Replacements in a nanobody against a DUF4926 protein

The target was a DUF4926 domain-containing protein from Rhodospirillales.

Target sequence: MSRHELPPRDDANRRLGIAIGWDRPLNTYFVQVLDPTRDEEEPGFEILWKGTAFGEILSVDDAIALVAPWAEIPTDLRVLLILDRIRTA

Starting nanobody, numbered sequentially along the chain: QVQLVESGGGLVQPGGSLRLSCAASGFTISTYLMTWVRQAPGKGPEWIAVILADGKIYRTDSTKGRFTISRDNAKNTLYLQMTSLKPEDTALYYCAKIDEYIPDTLYRGPGTQVTVSS

Here is the predicted structure of the unmutated complex.
């Protein structure tokens, strides 16, 4: 499983925990946007969490598009995500 | 028909150098992500270096900068320059075309053996 922490897109999102990666057991990219100022059981803690089912997200571009509203996307993120899928084969 | 054929492997003493070649046919290597991968006996495959269509290079940390990927687009050929070889570099080395949308399925050649031994 790989995980890349992403910087927030702007000051309005500064509080958020933003991550994207590859989940090898589930064979999917995953994206996560959490608000850590809220308790885990509180509404609004989990803003976005996709890639939690087997084979849900197989396109690196789809995964990046899901997280892009919240995060700055480093230029090399796309290739690093692709490489995460082949590193442990 | 897509084909990749590696060459340049062999037996070399520790500290030595080798240059591997990968001749490609049936596609244009400069339009794909191309990678060198090695597989030692009893171990899983390990990517060594990748070169992007625009020429940007990424290298695995495990080789400590001793291996350099390059390509010659006119010859449609990928290279791996290996220096300061160590016994732990002993492996089958192969080149592969990475499909960015299905990267788990490497399109690879048969490989060339590199053996580093005294």
């Amino acid at each position: 499983m790989s995980r890349h922490e992403l910087p927030p897109r702007d000051d309005a999102n500064r509080r958020l925990g933003i991550a994207i990666g590859w989940d090898r057991p589930l064979n999917t990219y995953f994206v996560q946007v959490l608000d850590p100022t809220r308790d885990e059981e509180e509404p609004g803690f989990e803003i976005l969490w996709k890639g939690t089912a087997f084979g849900e997200i197989l396109s690196v571009d789809d995964a990046i598009a899901l997280v892009a509203p919240w995060a700055e996307i480093p230029t090399d993120l796309r290739v690093l995500l692709i490489l995460d899928r082949i590193r442990t084969a | 028909q897509v084909q990749l054929v590696e060459s340049g492997g062999g037996l070399v003493q520790p500290g030595g150098s080798l240059r591997l070649s990968c001749a490609a046919s049936g596609f244009t290597i400069s339009t794909y992500l191309m990678t060198w991968v090695r597989q030692a006996p009893g171990k899983g495959p390990e990517w060594i270096a990748v070169i992007l269509a625009d020429g940007k290079i990424y290298r695995t940390d495990s080789t400590k900068g001793r291996f350099t990927i390059s390509r010659d687009n006119a010859k449609n050929t990928l290279y791996l320059q290996m220096t300061s070889l160590k016994p732990e570099d002993t492996a089958l080395y192969y080149c592969a075309k990475i499909d960015e949308y299905i990267p788990d399925t490497l399109y690879r050649g048969p490989g060339t053996q590199v053996t580093v031994s005294s």

All structures, and all verdicts on whether a change strengthened, weakened or maintained binding, came from computation rather than measurement.

1. K56→R, in the nanobody's CDR2, was predicted to be harmless but no improvement. The lysine had no lasting contact with the target, and the arginine, with the same positive charge, only grazed target T75. The starting sequence remained the working design.

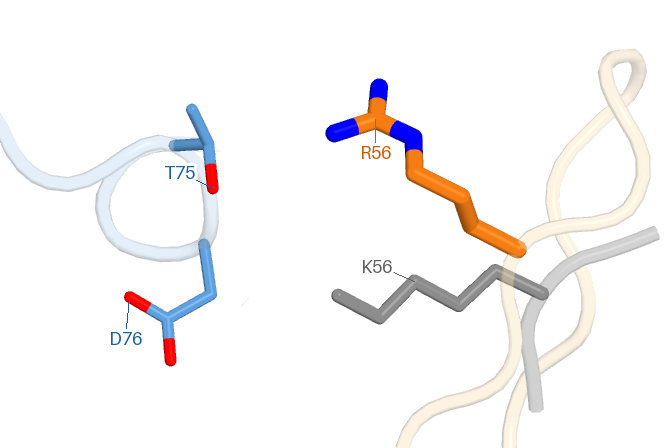
K56→R beside target T75 and D76, with the old side chain in gray, the new one in orange and target residues in blue. Throughout, dashed lines are the polar contacts of just the one model drawn; only those that persist from model to model count as bonds in the text.

2. The mutant L33→F + Y101→E + P103→A + D104→G was expected to be a weaker binder and was dropped. In CDR3, P103 had rested against target I82 and R85, and D104 had formed a salt bridge with R85, while L33 and Y101 made only glancing contacts. The mutant could not be placed reliably on the target, so the loss could not be traced to any one replacement.

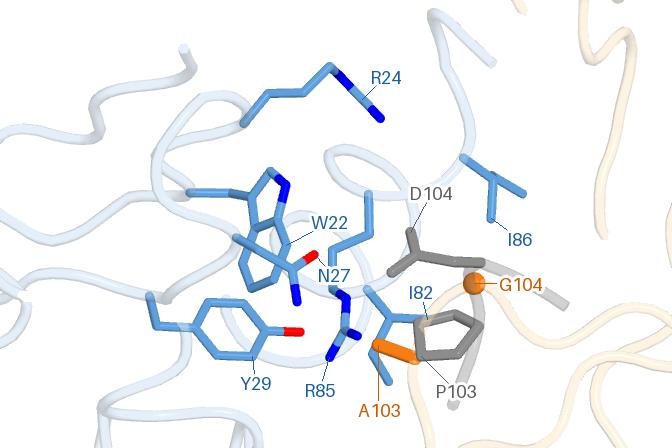
P103→A and D104→G laid onto the earlier pose, with target residues including I82, R85 and I86.

3. On its own, P103→F was predicted to be very harmful. Proline's contacts with target I82 and R85 gave way to a complex with no well-defined arrangement. Probably the loop ran too close to the target helix to accommodate a phenyl ring.

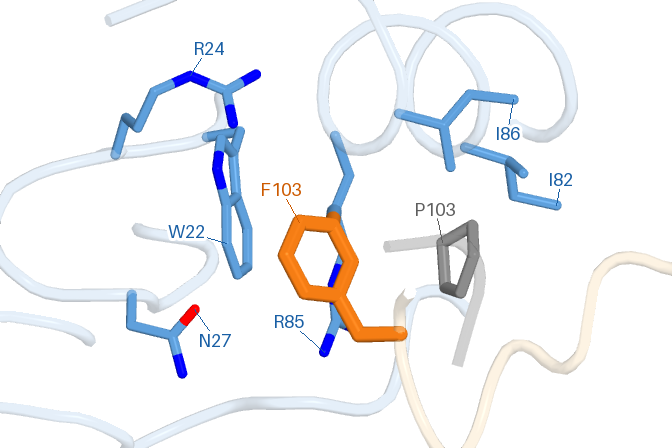
P103→F with target W22, R24, N27, I82, R85 and I86.

4. L33→Y + D104→N gave what was expected to be a weaker binder, without a dependable pose. Asparagine kept the shape of D104 but lacked the charge that had paired with target R85. That was one plausible cost, and another was the larger ring in CDR1, where L33 had just brushed target V79.

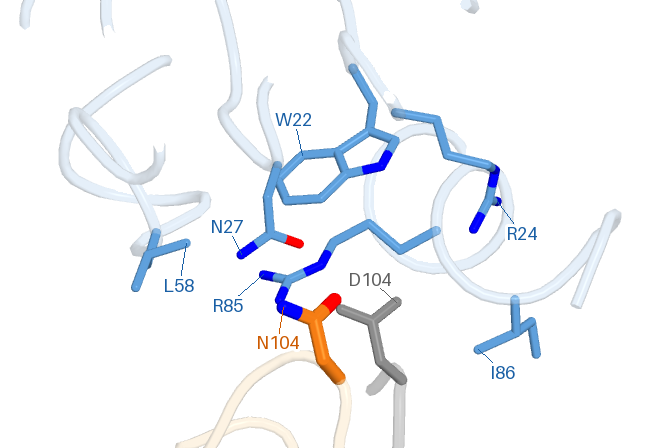
D104→N laid onto the earlier pose, with target residues including R85 and I86.

5. The pair V50→D + I98→F was predicted to be severely harmful, and no convincing complex emerged. V50 in CDR2 had lain against target L83, with I98 in CDR3 lightly touching target I82, L83 and I86. Burying a carboxylate on this hydrophobic patch could have been costly, as could crowding it with phenylalanine.

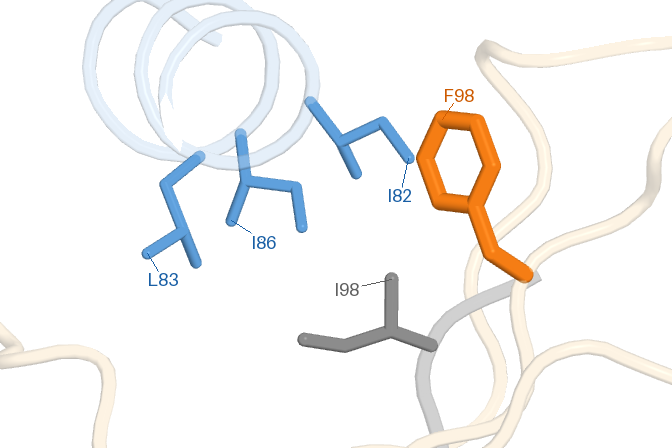
I98→F with target I82, L83 and I86.

6. With V50→M alone, the nanobody was expected to be a much weaker binder. Valine had contacted target L83, whereas the methionine mutant found no reliable placement. Hydrophobicity was apparently not enough here, and the site seemed to need a short side chain. The working design was still the starting one.

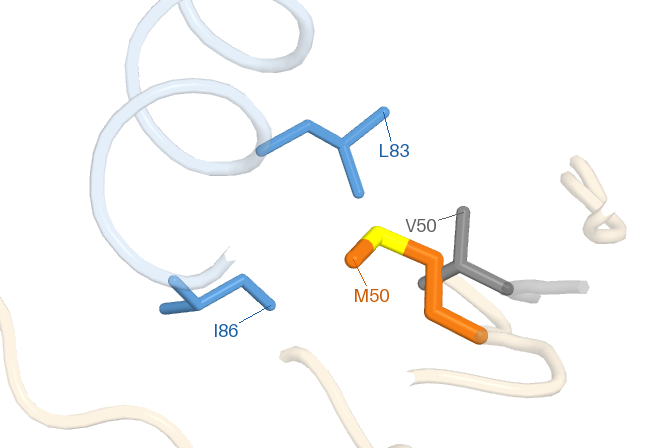
V50→M with target L83 and I86.

7. K56→R + P103→A + D104→R + T105→Y was predicted to be helpful and became the working design. R56 hydrogen-bonded to the backbone of target T75, and A103 lay against target R85 and I86, where proline had met I82 and R85. R104 gave up the salt bridge to R85 and only skimmed I86, but the nanobody's Y101 gained a backbone hydrogen bond to R85. Y105, unlike the threonine, covered target I86, which framework W47 ceased to contact. An aromatic ring on that hydrophobic residue may have contributed, though the replacements were not separated. The salt bridge was evidently dispensable in this combination.

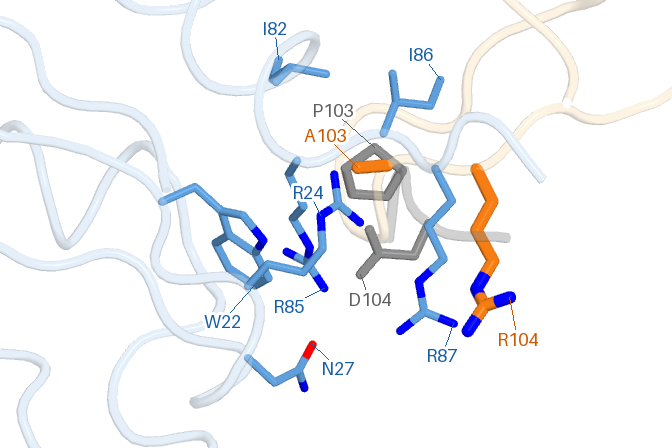
P103→A and D104→R among target residues including I82, R85, I86 and R87.

8. V50→L + I98→P was predicted to be very harmful and was discarded. V50 had been in contact with target L83, and I98 by now with target I86, but the mutant had no trustworthy pose. Leucine may have been too long, like methionine, or proline may have distorted the base of CDR3.

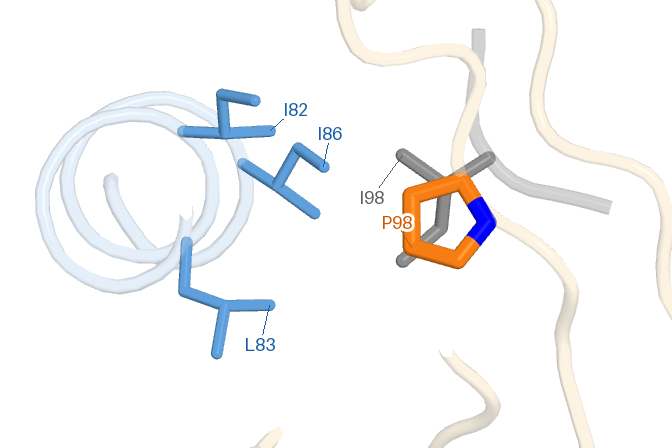
I98→P with target I82, L83 and I86.

9. Combining L33→I + Y58→W + A103→E + Y105→I was expected to make a far weaker binder. Every replaced residue had touched the target: L33 at V79, Y58 at D76 and V79, A103 at R85 and I86, and Y105 at I86. With no credible complex to inspect, extra bulk at nanobody positions 58 and 103 was only one possible explanation.

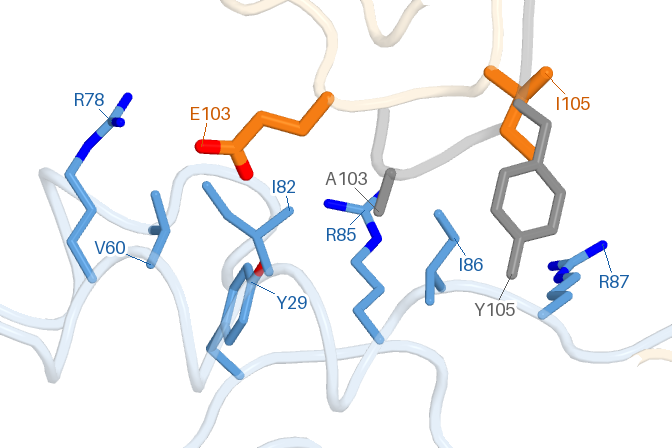
A103→E and Y105→I laid onto the earlier pose, with target residues including I82, R85 and I86.

10. T31→K + A103→P + R104→H + Y105→F was predicted to be harmful, leaving the working design unchanged. Position 31 stayed off the target, and H104 and F105 met target I86 much as their predecessors had. Proline returned to target I82 and R85, and Y101 lost its backbone hydrogen bond. Nanobody L33 also moved from target V79 to I82, and W47 regained I86. This suggested a small reseating of the interface, possibly driven by the proline.

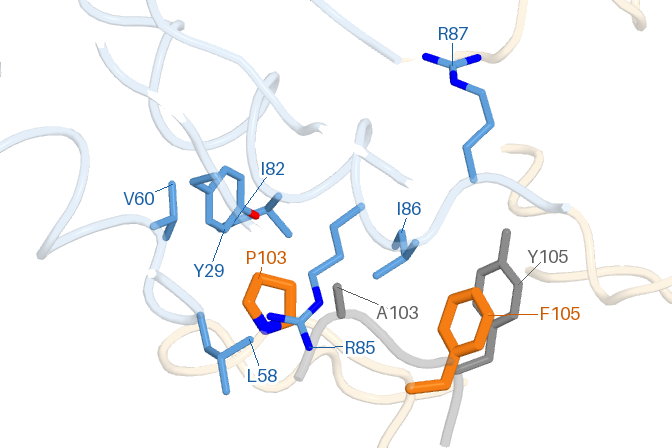
A103→P and Y105→F with target residues including I82, R85, I86 and R87.

11. The single replacement Y58→L was expected to give a stronger binder and was carried forward. Leucine kept tyrosine's contacts with target D76 and V79, and its CDR2 neighbour R56 gained a salt bridge with D76. The smaller side chain perhaps made room for that charge pair. Y101 lost its hydrogen bond to target R85 here too, so that bond did not appear essential.

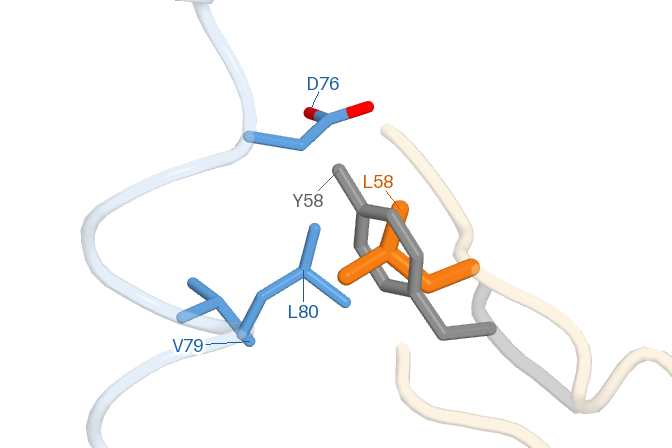
Y58→L with target D76, V79 and L80.

12. L52→Y + I102→E, predicted to be helpful, entered the working design. Y52 in CDR2 preserved leucine's contact with target V79 and added a hydrogen bond to target D76. Nanobody W47 picked up target L80, V50 moved from L83 to V79, and I98 came off I86. Position 102 merely brushed target R85 before and after. Tyrosine, offering both a nonpolar ring and a hydroxyl, was thus the likelier contributor, although it was not tested alone.

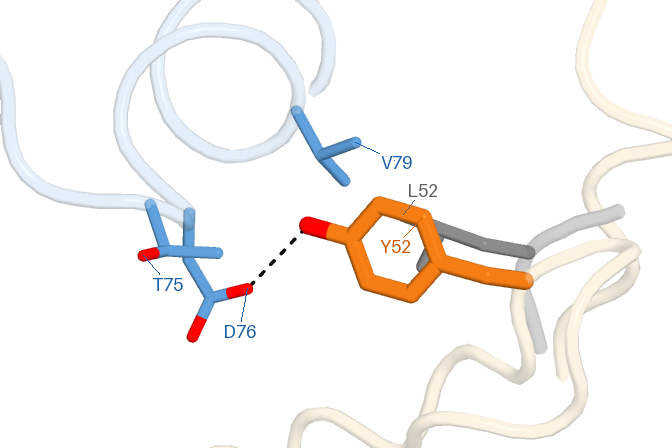
L52→Y with target T75, D76 and V79.

13. The mutant T31→N + D54→S was expected to be a stronger binder, and both replacements were kept. Neither position, in CDR1 and CDR2 respectively, held a persistent target contact before or after. Nanobody R56 now settled against target T75, but the contacts did not otherwise explain the gain.

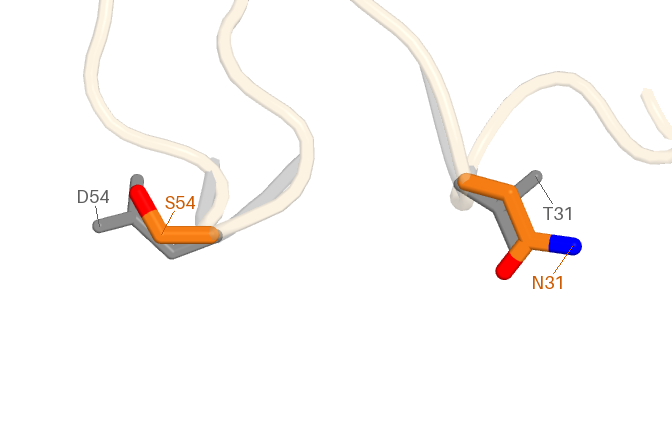
T31→N and D54→S, with no target residue near enough to be drawn.

14. Y52→D + Y101→N was predicted to be harmful and was set aside. D52 lost both the hydrogen bond to target D76 and the contact with V79, and W47 left target L80. Aspartate was probably too short, and its charge ill suited to the nearby D76. N101 made a backbone hydrogen bond to target R85, which did not make up the difference.

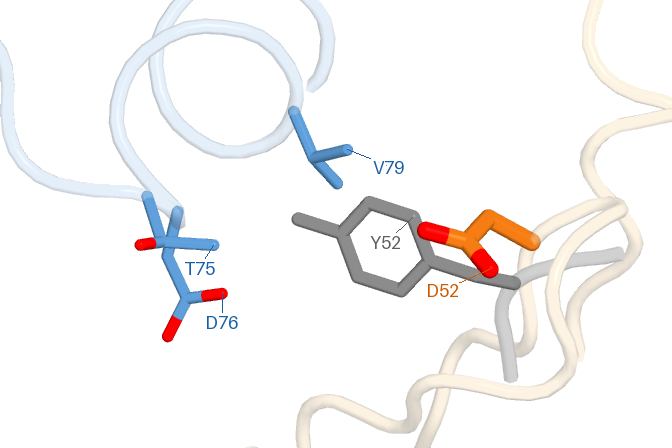
Y52→D with target T75, D76 and V79.

15. After L33→D + E100→Y + Y101→D + E102→Y, a much weaker binder was expected. D33 lost target V79, and Y100 lay against target R78 and I82 but could not reproduce glutamate's salt bridge with R78. Positions 101 and 102 lost their faint contacts with target R85. The nanobody shifted, taking R56 off target T75, L58 off V79 and A103 off R85. The lost charge pair and the acid facing a hydrophobic patch were both plausible causes.

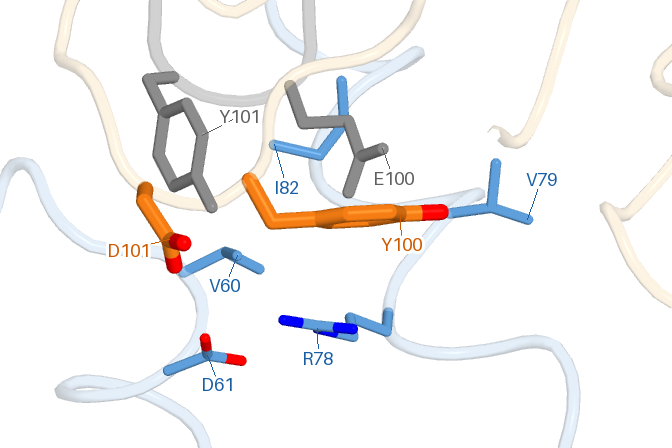
E100→Y and Y101→D with target V60, D61, R78, V79 and I82.

16. Y52→L + A103→P restored two starting residues and was predicted to be harmful. L52 still touched target V79 but could not hydrogen-bond to D76, while W47 lost target L80 and V50 lost V79. P103 spread across target I82, R85 and I86, and I98 regained I86. These added CDR3 contacts apparently did not compensate, and the working design stood.

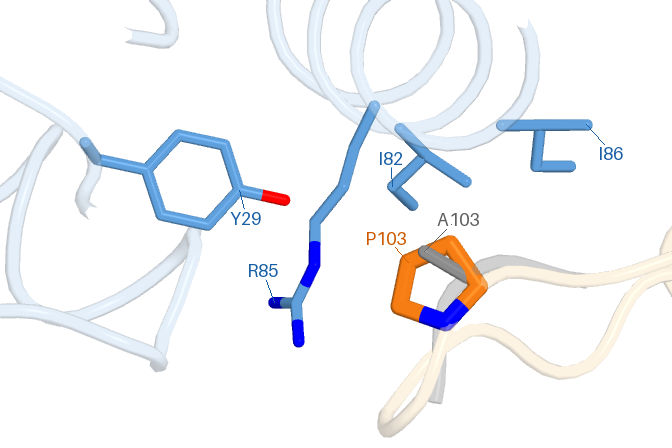
A103→P with target Y29, I82, R85 and I86.

17. A103→P by itself was predicted to be very harmful and was not kept. Alanine had rested on target R85, whereas proline met I82 in a shifted pose. R56 lost target T75, L58 lost V79, and L106 took the place of Y105 on I86. The rigid proline seemed incompatible with how this design sat on the helix. It had cost less alongside Y52→L, suggesting that the two positions did not act independently.

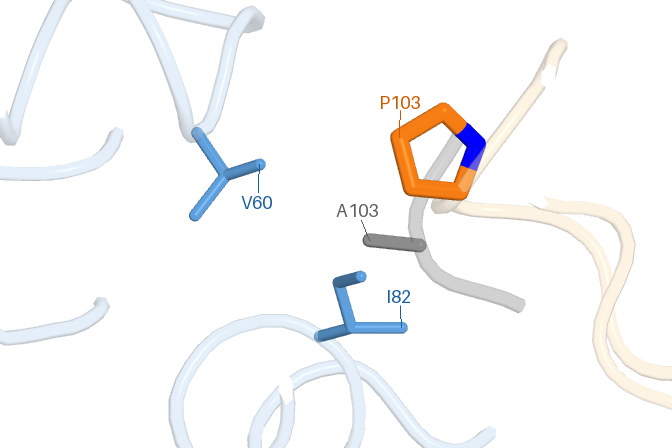
A103→P with target V60 and I82, the old binder laid onto the new pose.

The best design was mutant 13, expected to be a far stronger binder than the start and modelled with a confident interface. It carried T31→N + L52→Y + D54→S + K56→R + Y58→L + I102→E + P103→A + D104→R + T105→Y.

Final sequence: QVQLVESGGGLVQPGGSLRLSCAASGFTISNYLMTWVRQAPGKGPEWIAVIYASGRILRTDSTKGRFTISRDNAKNTLYLQMTSLKPEDTALYYCAKIDEYEARYLYRGPGTQVTVSS

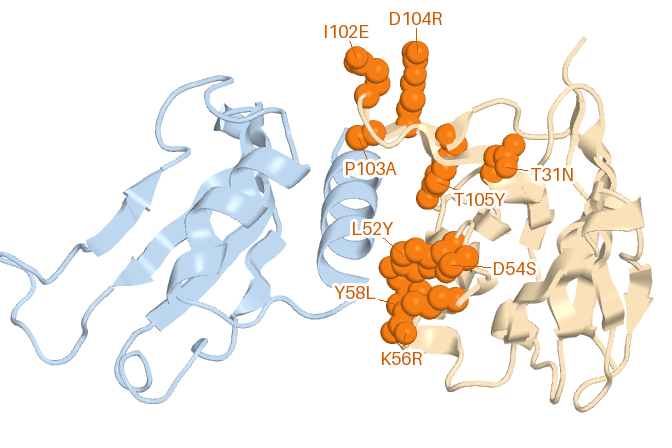
The whole final complex, with the target in pale blue, the binder in pale orange and the side chains that differ from the start as orange spheres.

The predictions favored a binder that covered the hydrophobic face of the target helix with closely sized side chains. Nanobody L33, V50, Y52 and L58 gathered around target V79, framework W47 covered L80 and L83, and Y105 lay on I86. Leucine did better than tyrosine at position 58, and compact valine was preferred at 50. At 103, beside target R85, the final interface favored a small alanine.

Along the edge of that face, the predictions favored complementary polar groups: arginine at 56 and a tyrosine hydroxyl at 52 for target D76, and glutamate at 100 for target R78. The clearest things to avoid, each tested singly, were methionine at 50, phenylalanine at 103 and, in the final setting, proline at 103. Aspartate at 33, 50 or 52, replacement of I98 and loss of the E100 charge also looked unfavorable, though each was seen only alongside other replacements.